A nanobody against an acidic patch on a carrier domain-containing protein

The target was a carrier domain-containing protein, represented by this sequence: MASETLVHSADPVDQHLVTVLQGKFEVAPEDIRPAATLEDLGLDSLAAVELYVTLQEQWQVPLDDSEANIGLTVQQVRDTVHRLRADSAGQGGTA

The starting binder was a nanobody (VHH) with this sequence: EVQLVESGGGLVQAGGSLRLSCAASGFTFSTSRMGWYRQAPGKQRVVVASITRRGIALYANSVKGRFTISRDNAKNTVYLQMNSLKPEDTAVYYCARHNRGPGEAGRSWGQGTQVTVSS

Here is the predicted structure of the unmutated complex.
């Protein structure tokens, strides 16, 4: 019971992440689990950067694409987006 | 057995062009993500372009607008058109198959082809 895919998540960040991984990067949905690294999903370094750019654009958060690498897990990616969204909400958007 | 054979490298003056080819066998090419990597002397091997099975291409910022990756699934071949070459592009260029799906791991590599760009 320990590892579930994000495919059935009600969380909007997860839903978008699954959509991007399946659509842009042709990742099988059953592989998209919190502990899976981007490398496990078959991404290269360019794909990892493109994923971060796509998330930056969708969520309007200041993801640092220099930190994108294939050793990141799905959990780390989703947590980073959530953290940055929470930071932006606390600022009041843009001041 | 997976085989990837690069060709088309050589010596070219800055501003010139080369086209690399990678002939693939031993796997289902049409469903594989493919990439071109390069390794300059003393540096790590890094991806410069990749392409999905359906032809969605990604490029390193250092080569965007100058390099074009393409594939011909009927010939099991991936290409890298390199234009406006710079001395910084000097490297051994490797074709790679990216694994996908459950239970597949790592990359499969060719032997590489040398590209040398002189001033």
């Amino acid at each position: 019971m320990a590892s579930e895919t994000l495919v059935h998540s009600a969380d909007p960040v997860d839903q978008h992440l699954v959509t991007v991984l399946q659509g842009k990067f042709e990742v099988a949905p059953e592989d998209i689990r919190p502990a899976a690294t981007l490398e496990d999903l078959g991404l290269d370094s360019l794909a990892a950067v493109e994923l971060y750019v796509t998330l930056q654009e969708q969520w309007q958060v200041p993801l640092d694409d220099s930190e994108a690498n294939i050793g990141l897990t799905v959990q780390q990616v989703r947590d980073t987006v959530h953290r940055l969204r929470a930071d932006s909400a606390g600022q009041g958007g843009t001041a | 057995e997976v085989q990837l054979v690069e060709s088309g490298g050589g010596l070219v003056q800055a501003g010139g062009s080369l086209r690399l080819s990678c002939a693939a066998s031993g796997f289902t090419f049409s469903t594989s993500r493919m990439g071109w990597y390069r390794q300059a002397p003393g540096k790590q091997r890094v991806v410069v372009a990749s392409i999905t099975r359906r032809g969605i291409a990604l490029y390193a910022n250092s080569v965007k607008g100058r390099f074009t990756i393409s594939r011909d699934n009927a010939k099991n071949t991936v290409y890298l058109q390199m234009n406006s070459l710079k001395p910084e592009d000097t490297a051994v260029y490797y074709c790679a198959r990216h694994n996908r799906g459950p239970g597949e791991a790592g990359r499969s590599w060719g032997q590489g082809t040398q590209v040398t760009v002189s001033s």

Residues are numbered sequentially along each chain, not by an antibody scheme. All structures and effects on binding were computed rather than measured.

The site spanned short helical stretches of the target and their adjoining loops. It combined acidic residues, including E26, E39, D40, D44 and E50, with the nonpolar F25, L46 and A47. In the starting model, the binder's CDR2 gathered around target E26: T52 lay against it, and R53 and R54 formed salt bridges with it. Binder S50 hydrogen-bonded to target D44, which also contacted H98 of CDR3. Binder L58 and framework V47 rested on the region around target L46, while binder R33 and R107 hydrogen-bonded to the target backbone at F25 and L43, respectively.

For R53K with N99Y, the predicted verdict on binding was unfavorable. Binder R53 had held target E26 through a salt bridge and a backbone hydrogen bond, whereas N99 in CDR3 had only grazed target G42. The variant could not be placed reliably on the target. Lysine keeps the charge but lacks arginine's flat, multi-donor group, which may have mattered, although the added bulk at 99 could also have been responsible. The starting design remained the running best.

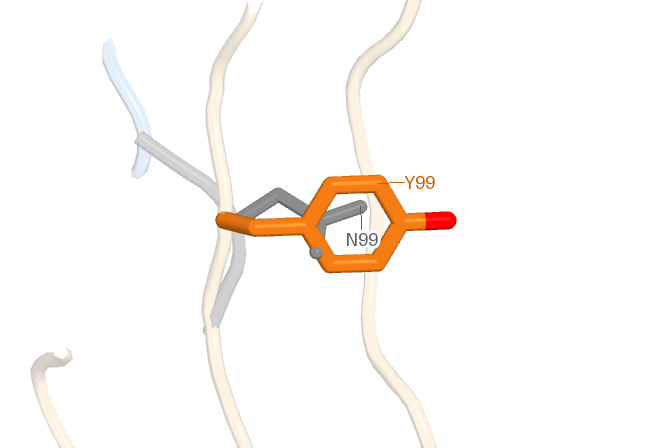
N99Y is shown with the variant laid onto the earlier pose and no target residue near enough to draw; in close-ups, old side chains are gray, new ones orange and target residues blue. Here and below, any dashes link polar atoms that lie close in one sampled model; the description keeps to bonds found in a majority of the models.

When it came to P102G, modelled binding got better. Neither residue at this CDR3 position made a lasting contact with the target. Elsewhere, binder R100 gained a salt bridge with target D31, and binder R107 lost its bond to the backbone of target L43. Exchanging rigid proline for flexible glycine probably let the loop settle differently. This variant became the running best.

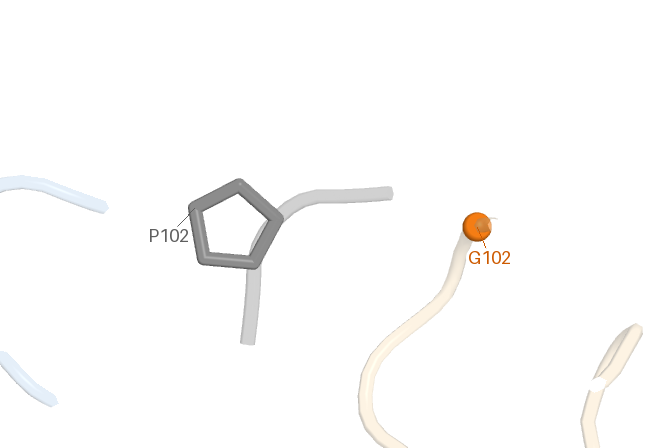
P102G is shown with the old binder laid onto the new pose and no target residue near enough to draw.

With H98F, N99S and G106A made together in CDR3, binding was expected to be poorer. In the running best, binder H98 both touched and hydrogen-bonded to target D44, while N99 made only glancing contacts and G106 no steady ones. No dependable pose emerged. Phenylalanine has no side-chain donor for a carboxylate, a plausible cause that this combination did not isolate.

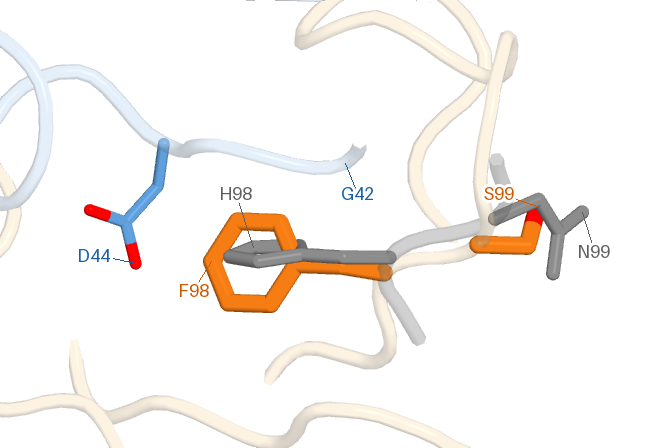
H98F and N99S are shown with target G42 and D44.

Under R33N and R53S, predicted affinity moved downward. R33 in CDR1 had hydrogen-bonded to the target backbone at F25 and G42, and binder R53 had engaged both the side chain and backbone of target E26. The variant's placement was uncertain. Two long, positive side chains had become short and neutral, presumably costing both reach and attraction to the acidic surface.

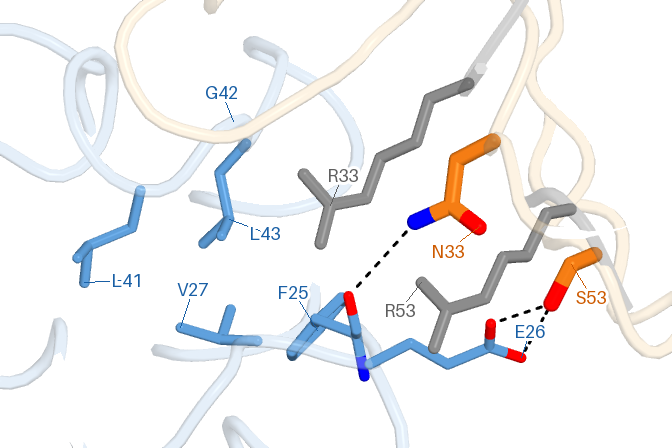
R33N and R53S are shown with target F25, E26, V27, L41, G42 and L43.

For L58F, H98Y and R107K, the computed verdict was favorable. Binder F58 kept leucine's contacts with target L46, A47 and E50 and also reached F25, as a broader aromatic side chain might. Binder Y98 preserved the packing and hydrogen bond with target D44, while K107 gave up arginine's faint contacts. The binder also lost hydrogen bonds from R33 to target G42 and from G101 to target D40, along with R53's packing against target E26. Fuller coverage of the nonpolar patch may have outweighed these losses, but no single mutation could be credited. All three joined P102G in the running best.

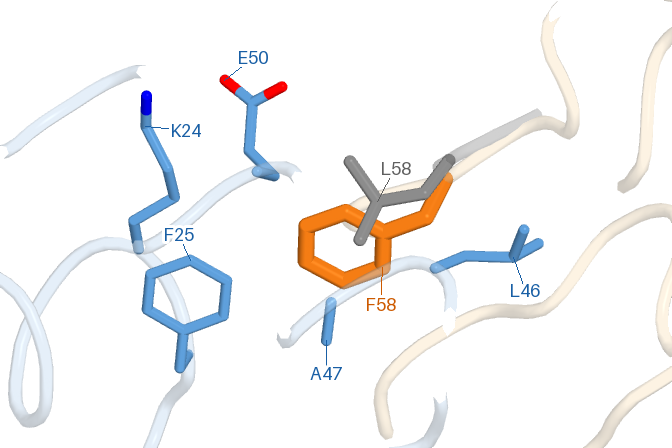
L58F is shown with target K24, F25, L46, A47 and E50.

When it came to A105S, predicted binding stayed about where it was. Neither alanine nor serine at this CDR3 position held a contact with the target, so the new hydroxyl apparently found no partner there. The mutation was not kept.

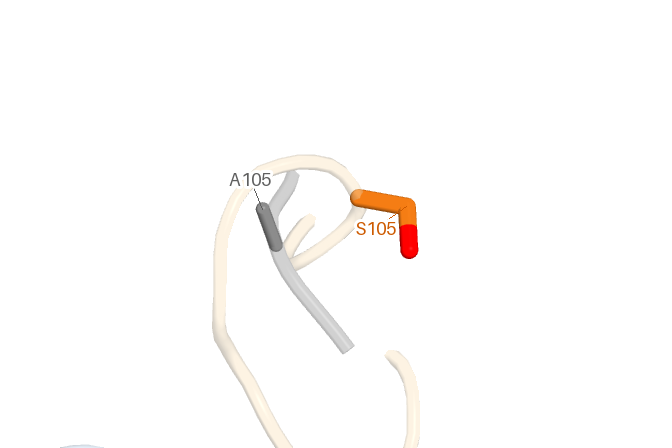
A105S is shown with no target residue near enough to draw.

With R33Y made, binding was expected to be far poorer. In the running best, binder R33 hydrogen-bonded to the backbone of target F25 and E26 and lay against G42. With tyrosine, the complex had no well-defined arrangement. Arginine can offer several donors to backbone carbonyls from the end of a flexible chain, which a stiff ring with one hydroxyl probably could not reproduce.

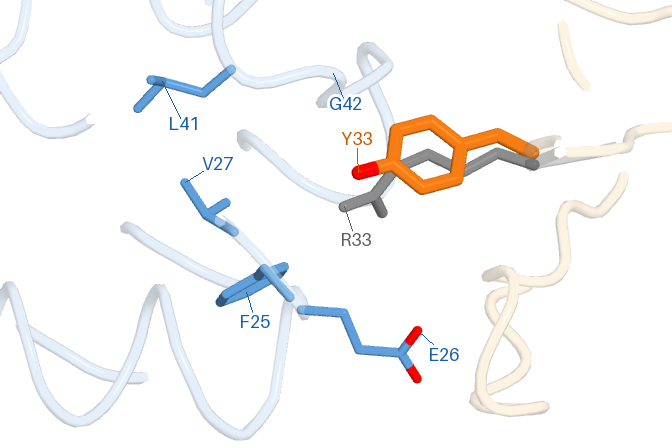
R33Y is shown with target F25, E26, V27, L41 and G42, with the variant laid onto the earlier pose.

Under A57P and A105S, modelled affinity hardly moved. Position 57 in CDR2 stayed out of steady contact. This time binder S105 hydrogen-bonded to target E39 through both backbone and side chain, and neighboring E104 gained contact with target D44 and hydrogen bonds to S45. The added contacts brought no evident benefit, perhaps because exposed polar groups trade away bonds to water and because a glutamate had approached an aspartate. Neither mutation was carried forward.

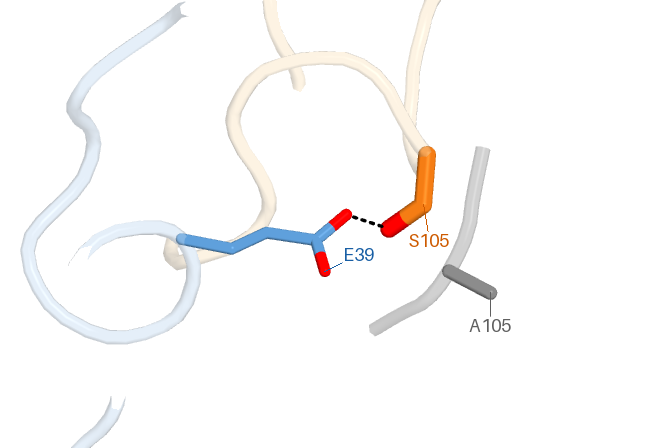
A105S is shown with target E39.

For T52S, the predicted verdict was strongly unfavorable. T52 in CDR2 had both hydrogen-bonded to target E26 and pressed against it, and the serine variant could not be positioned with confidence. Serine retains the hydroxyl and lacks only a methyl group. That methyl may therefore have supplied packing or held the hydroxyl toward the glutamate.

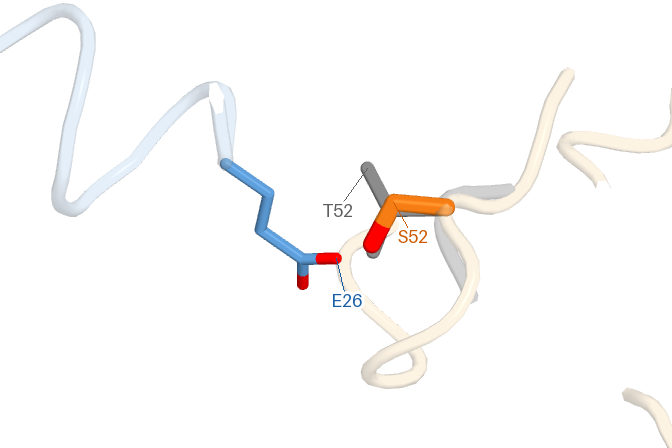
T52S is shown with target E26, with the variant laid onto the earlier pose.

When it came to G55N, computed binding got worse. G55 in CDR2 had brushed target E26, whereas asparagine made no lasting contact, although binder R33 regained its bond to the backbone of target G42. These contacts did not explain the decline. Glycine may have suited the local bend of the loop better.

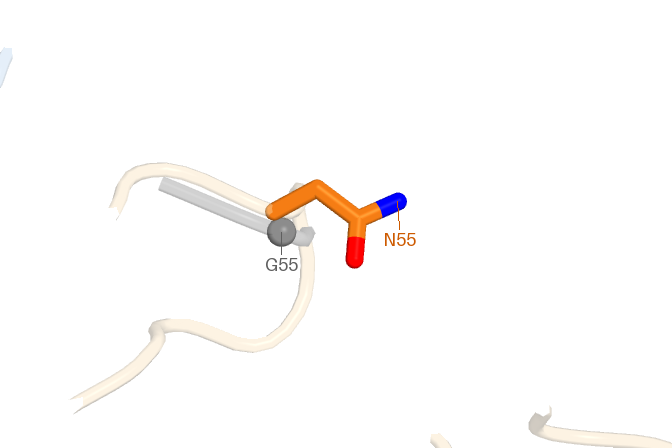
G55N is shown with no target residue near enough to draw.

With G55Y and Y59L made in CDR2, binding was expected to be poorer. Binder Y55 lost glycine's light touch on target E26, and position 59 exchanged a marginal contact with target L46 for one with target V53. The pose shifted, and binder R33 lost its bond to the backbone of target E26. Either mutation might have disturbed how the loop sat.

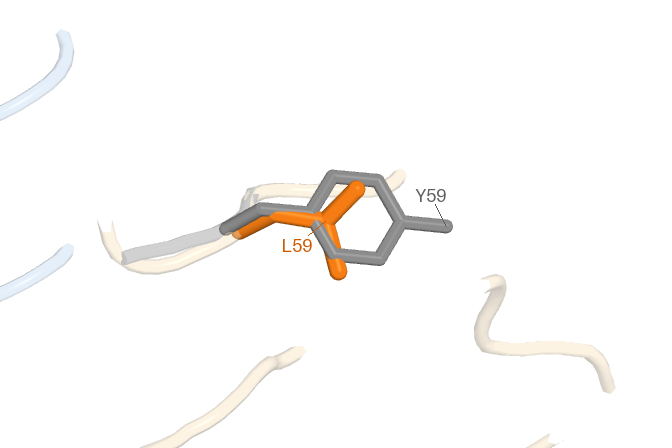
Y59L is shown with the old binder laid onto the new pose and no target residue near enough to draw.

Under Y98F, N99T and G102P, predicted affinity moved sharply downward. Binder F98 still lay against target D44 but no longer hydrogen-bonded to it. Position 99 remained out of contact, and P102 only skimmed target E39. Binder R33 gained a salt bridge with target D44 while losing its bond to the E26 backbone. Both the missing hydroxyl and the restored proline were plausible causes, consistent with earlier variants.

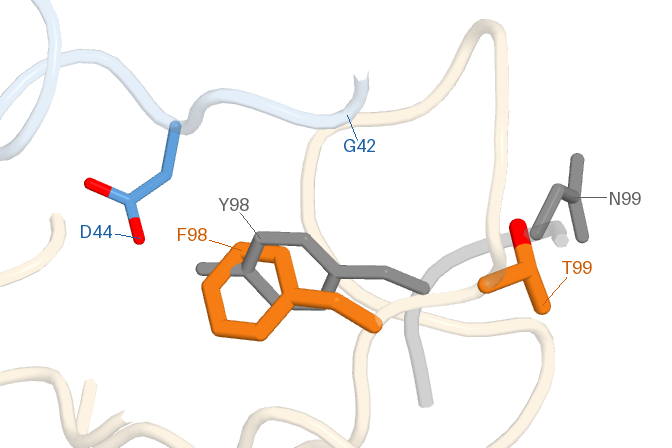
Y98F and N99T are shown with target G42 and D44.

For S50T, R53E and G101N, the modelled verdict was strongly unfavorable. Binder S50 had hydrogen-bonded to target D44, R53 had paired with target E26, and G101 had grazed target D40. No trustworthy pose remained. Reversing the charge at 53 would be expected to repel the glutamate, and threonine might have crowded the aspartate, but their effects could not be separated.

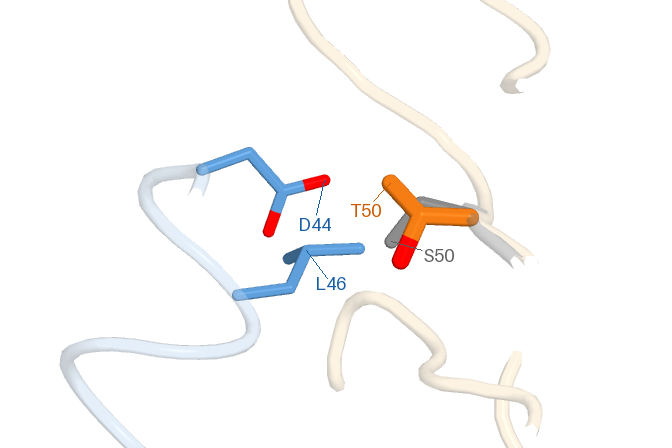
S50T is shown with target D44 and L46, with the variant laid onto the earlier pose.

When it came to Y98L, predicted binding got much worse. Leucine kept contact with target D44 but lost the hydrogen bond, and binder R33 again released the backbone of target E26. New contacts from binder E104 to target D44, S45 and I70 did not compensate. Together with the phenylalanine variants, this single mutation suggested that position 98 needed a donor, as histidine and tyrosine provided, in addition to bulk.

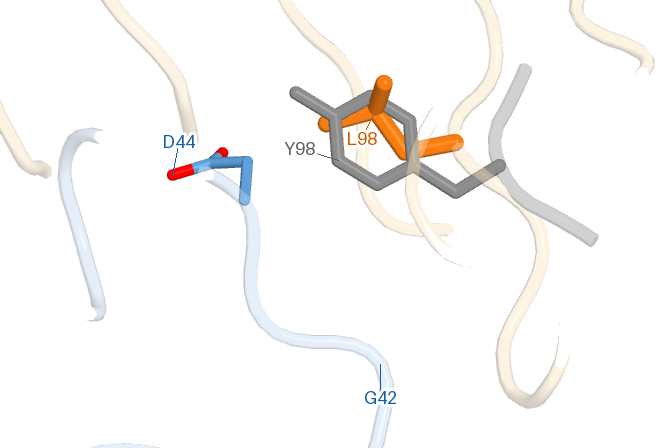
Y98L is shown with target G42 and D44.

With G55N, Y59M and G103R made, binding was expected to be far poorer. The original binder residues had only lightly touched target E26, L46 and D40, respectively, and the variant had no reliable placement. G55N had already been unfavorable alone, so the other mutations probably added to the cost. An extra positive charge in CDR3 did not rescue the combination, despite the acidic surroundings.

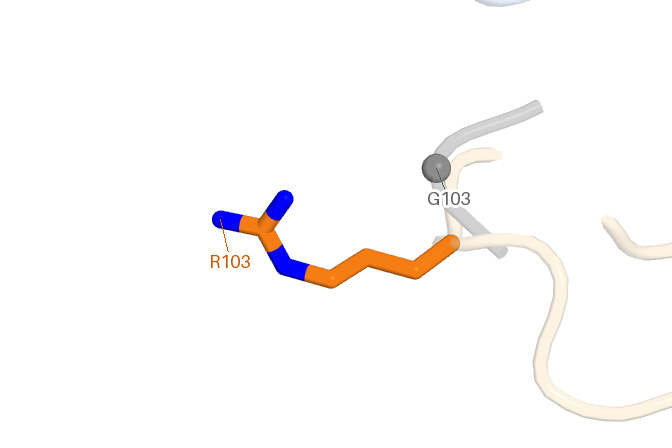
G103R is shown with the variant laid onto the earlier pose and no target residue near enough to draw.

Under G55I and G102L, computed affinity fell steeply. Binder G55 had skirted target E26, and G102 had skirted target E39, D40 and G42. Neither replacement held a contact, and the binder adopted a different pose. Bulky nonpolar side chains probably fitted poorly where these loops passed close to polar surface, or altered the loops' shapes.

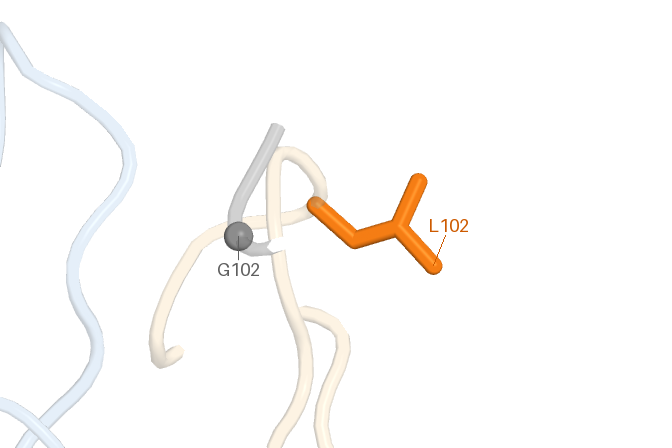
G102L is shown with the old binder laid onto the new pose and no target residue near enough to draw.

For S32Y with G101N, the predicted verdict was favorable. Position 32 in CDR1 had no steady target contact before or after, and N101 in CDR3 touched target D40 as lightly as glycine had. Binder R53, however, recovered its packing against target E26. The mutated residues' own contacts did not explain the gain, which may have come indirectly through loop conformation. Both mutations entered the running best.

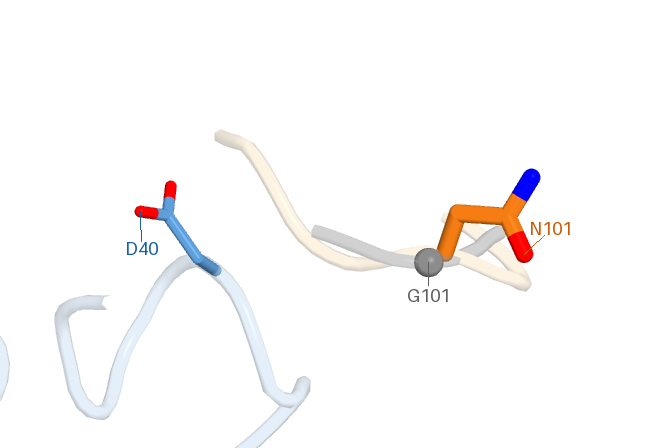
G101N is shown with target D40.

The best design overall carried S32Y, L58F, H98Y, G101N, P102G and R107K. It was predicted to bind far better than the starting nanobody, with moderate confidence in the modelled interface. Its sequence was: EVQLVESGGGLVQAGGSLRLSCAASGFTFSTYRMGWYRQAPGKQRVVVASITRRGIAFYANSVKGRFTISRDNAKNTVYLQMNSLKPEDTAVYYCARYNRNGGEAGKSWGQGTQVTVSS

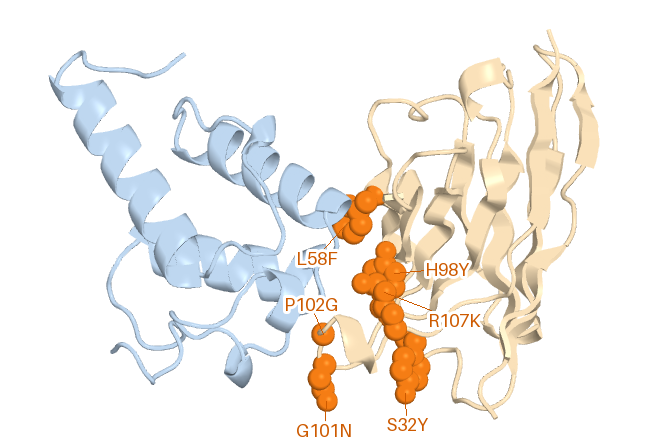
The whole final complex is shown with the target pale blue, the binder pale orange and the side chains that differ from the start as orange spheres.

The predictions favored a binder that supplied hydrogen-bond donors to target E26 and D44 and covered the nonpolar patch beside them. Target E26 was held by binder T52, R53 and R54, with threonine strongly preferred to serine at 52 and every variant that replaced R53 faring worse. Arginine at binder 33 reached the target backbone at F25 and E26. Target D44 was served by the small hydroxyl side chain of binder S50 and a donor-bearing ring at 98. Nonpolar binder residues V47 and F58 covered target L46, with the phenylalanine extending to F25, and the backbone of binder G103 and E104 bonded to target E39.

Around these contacts, the predictions favored glycine at binder 55 and 102. They argued against bulky residues at those positions, proline at 102, a purely nonpolar side chain at 98, and the loss or reversal of the charges at 33 and 53. Additional polar contacts from CDR3 were not in themselves enough to improve predicted binding.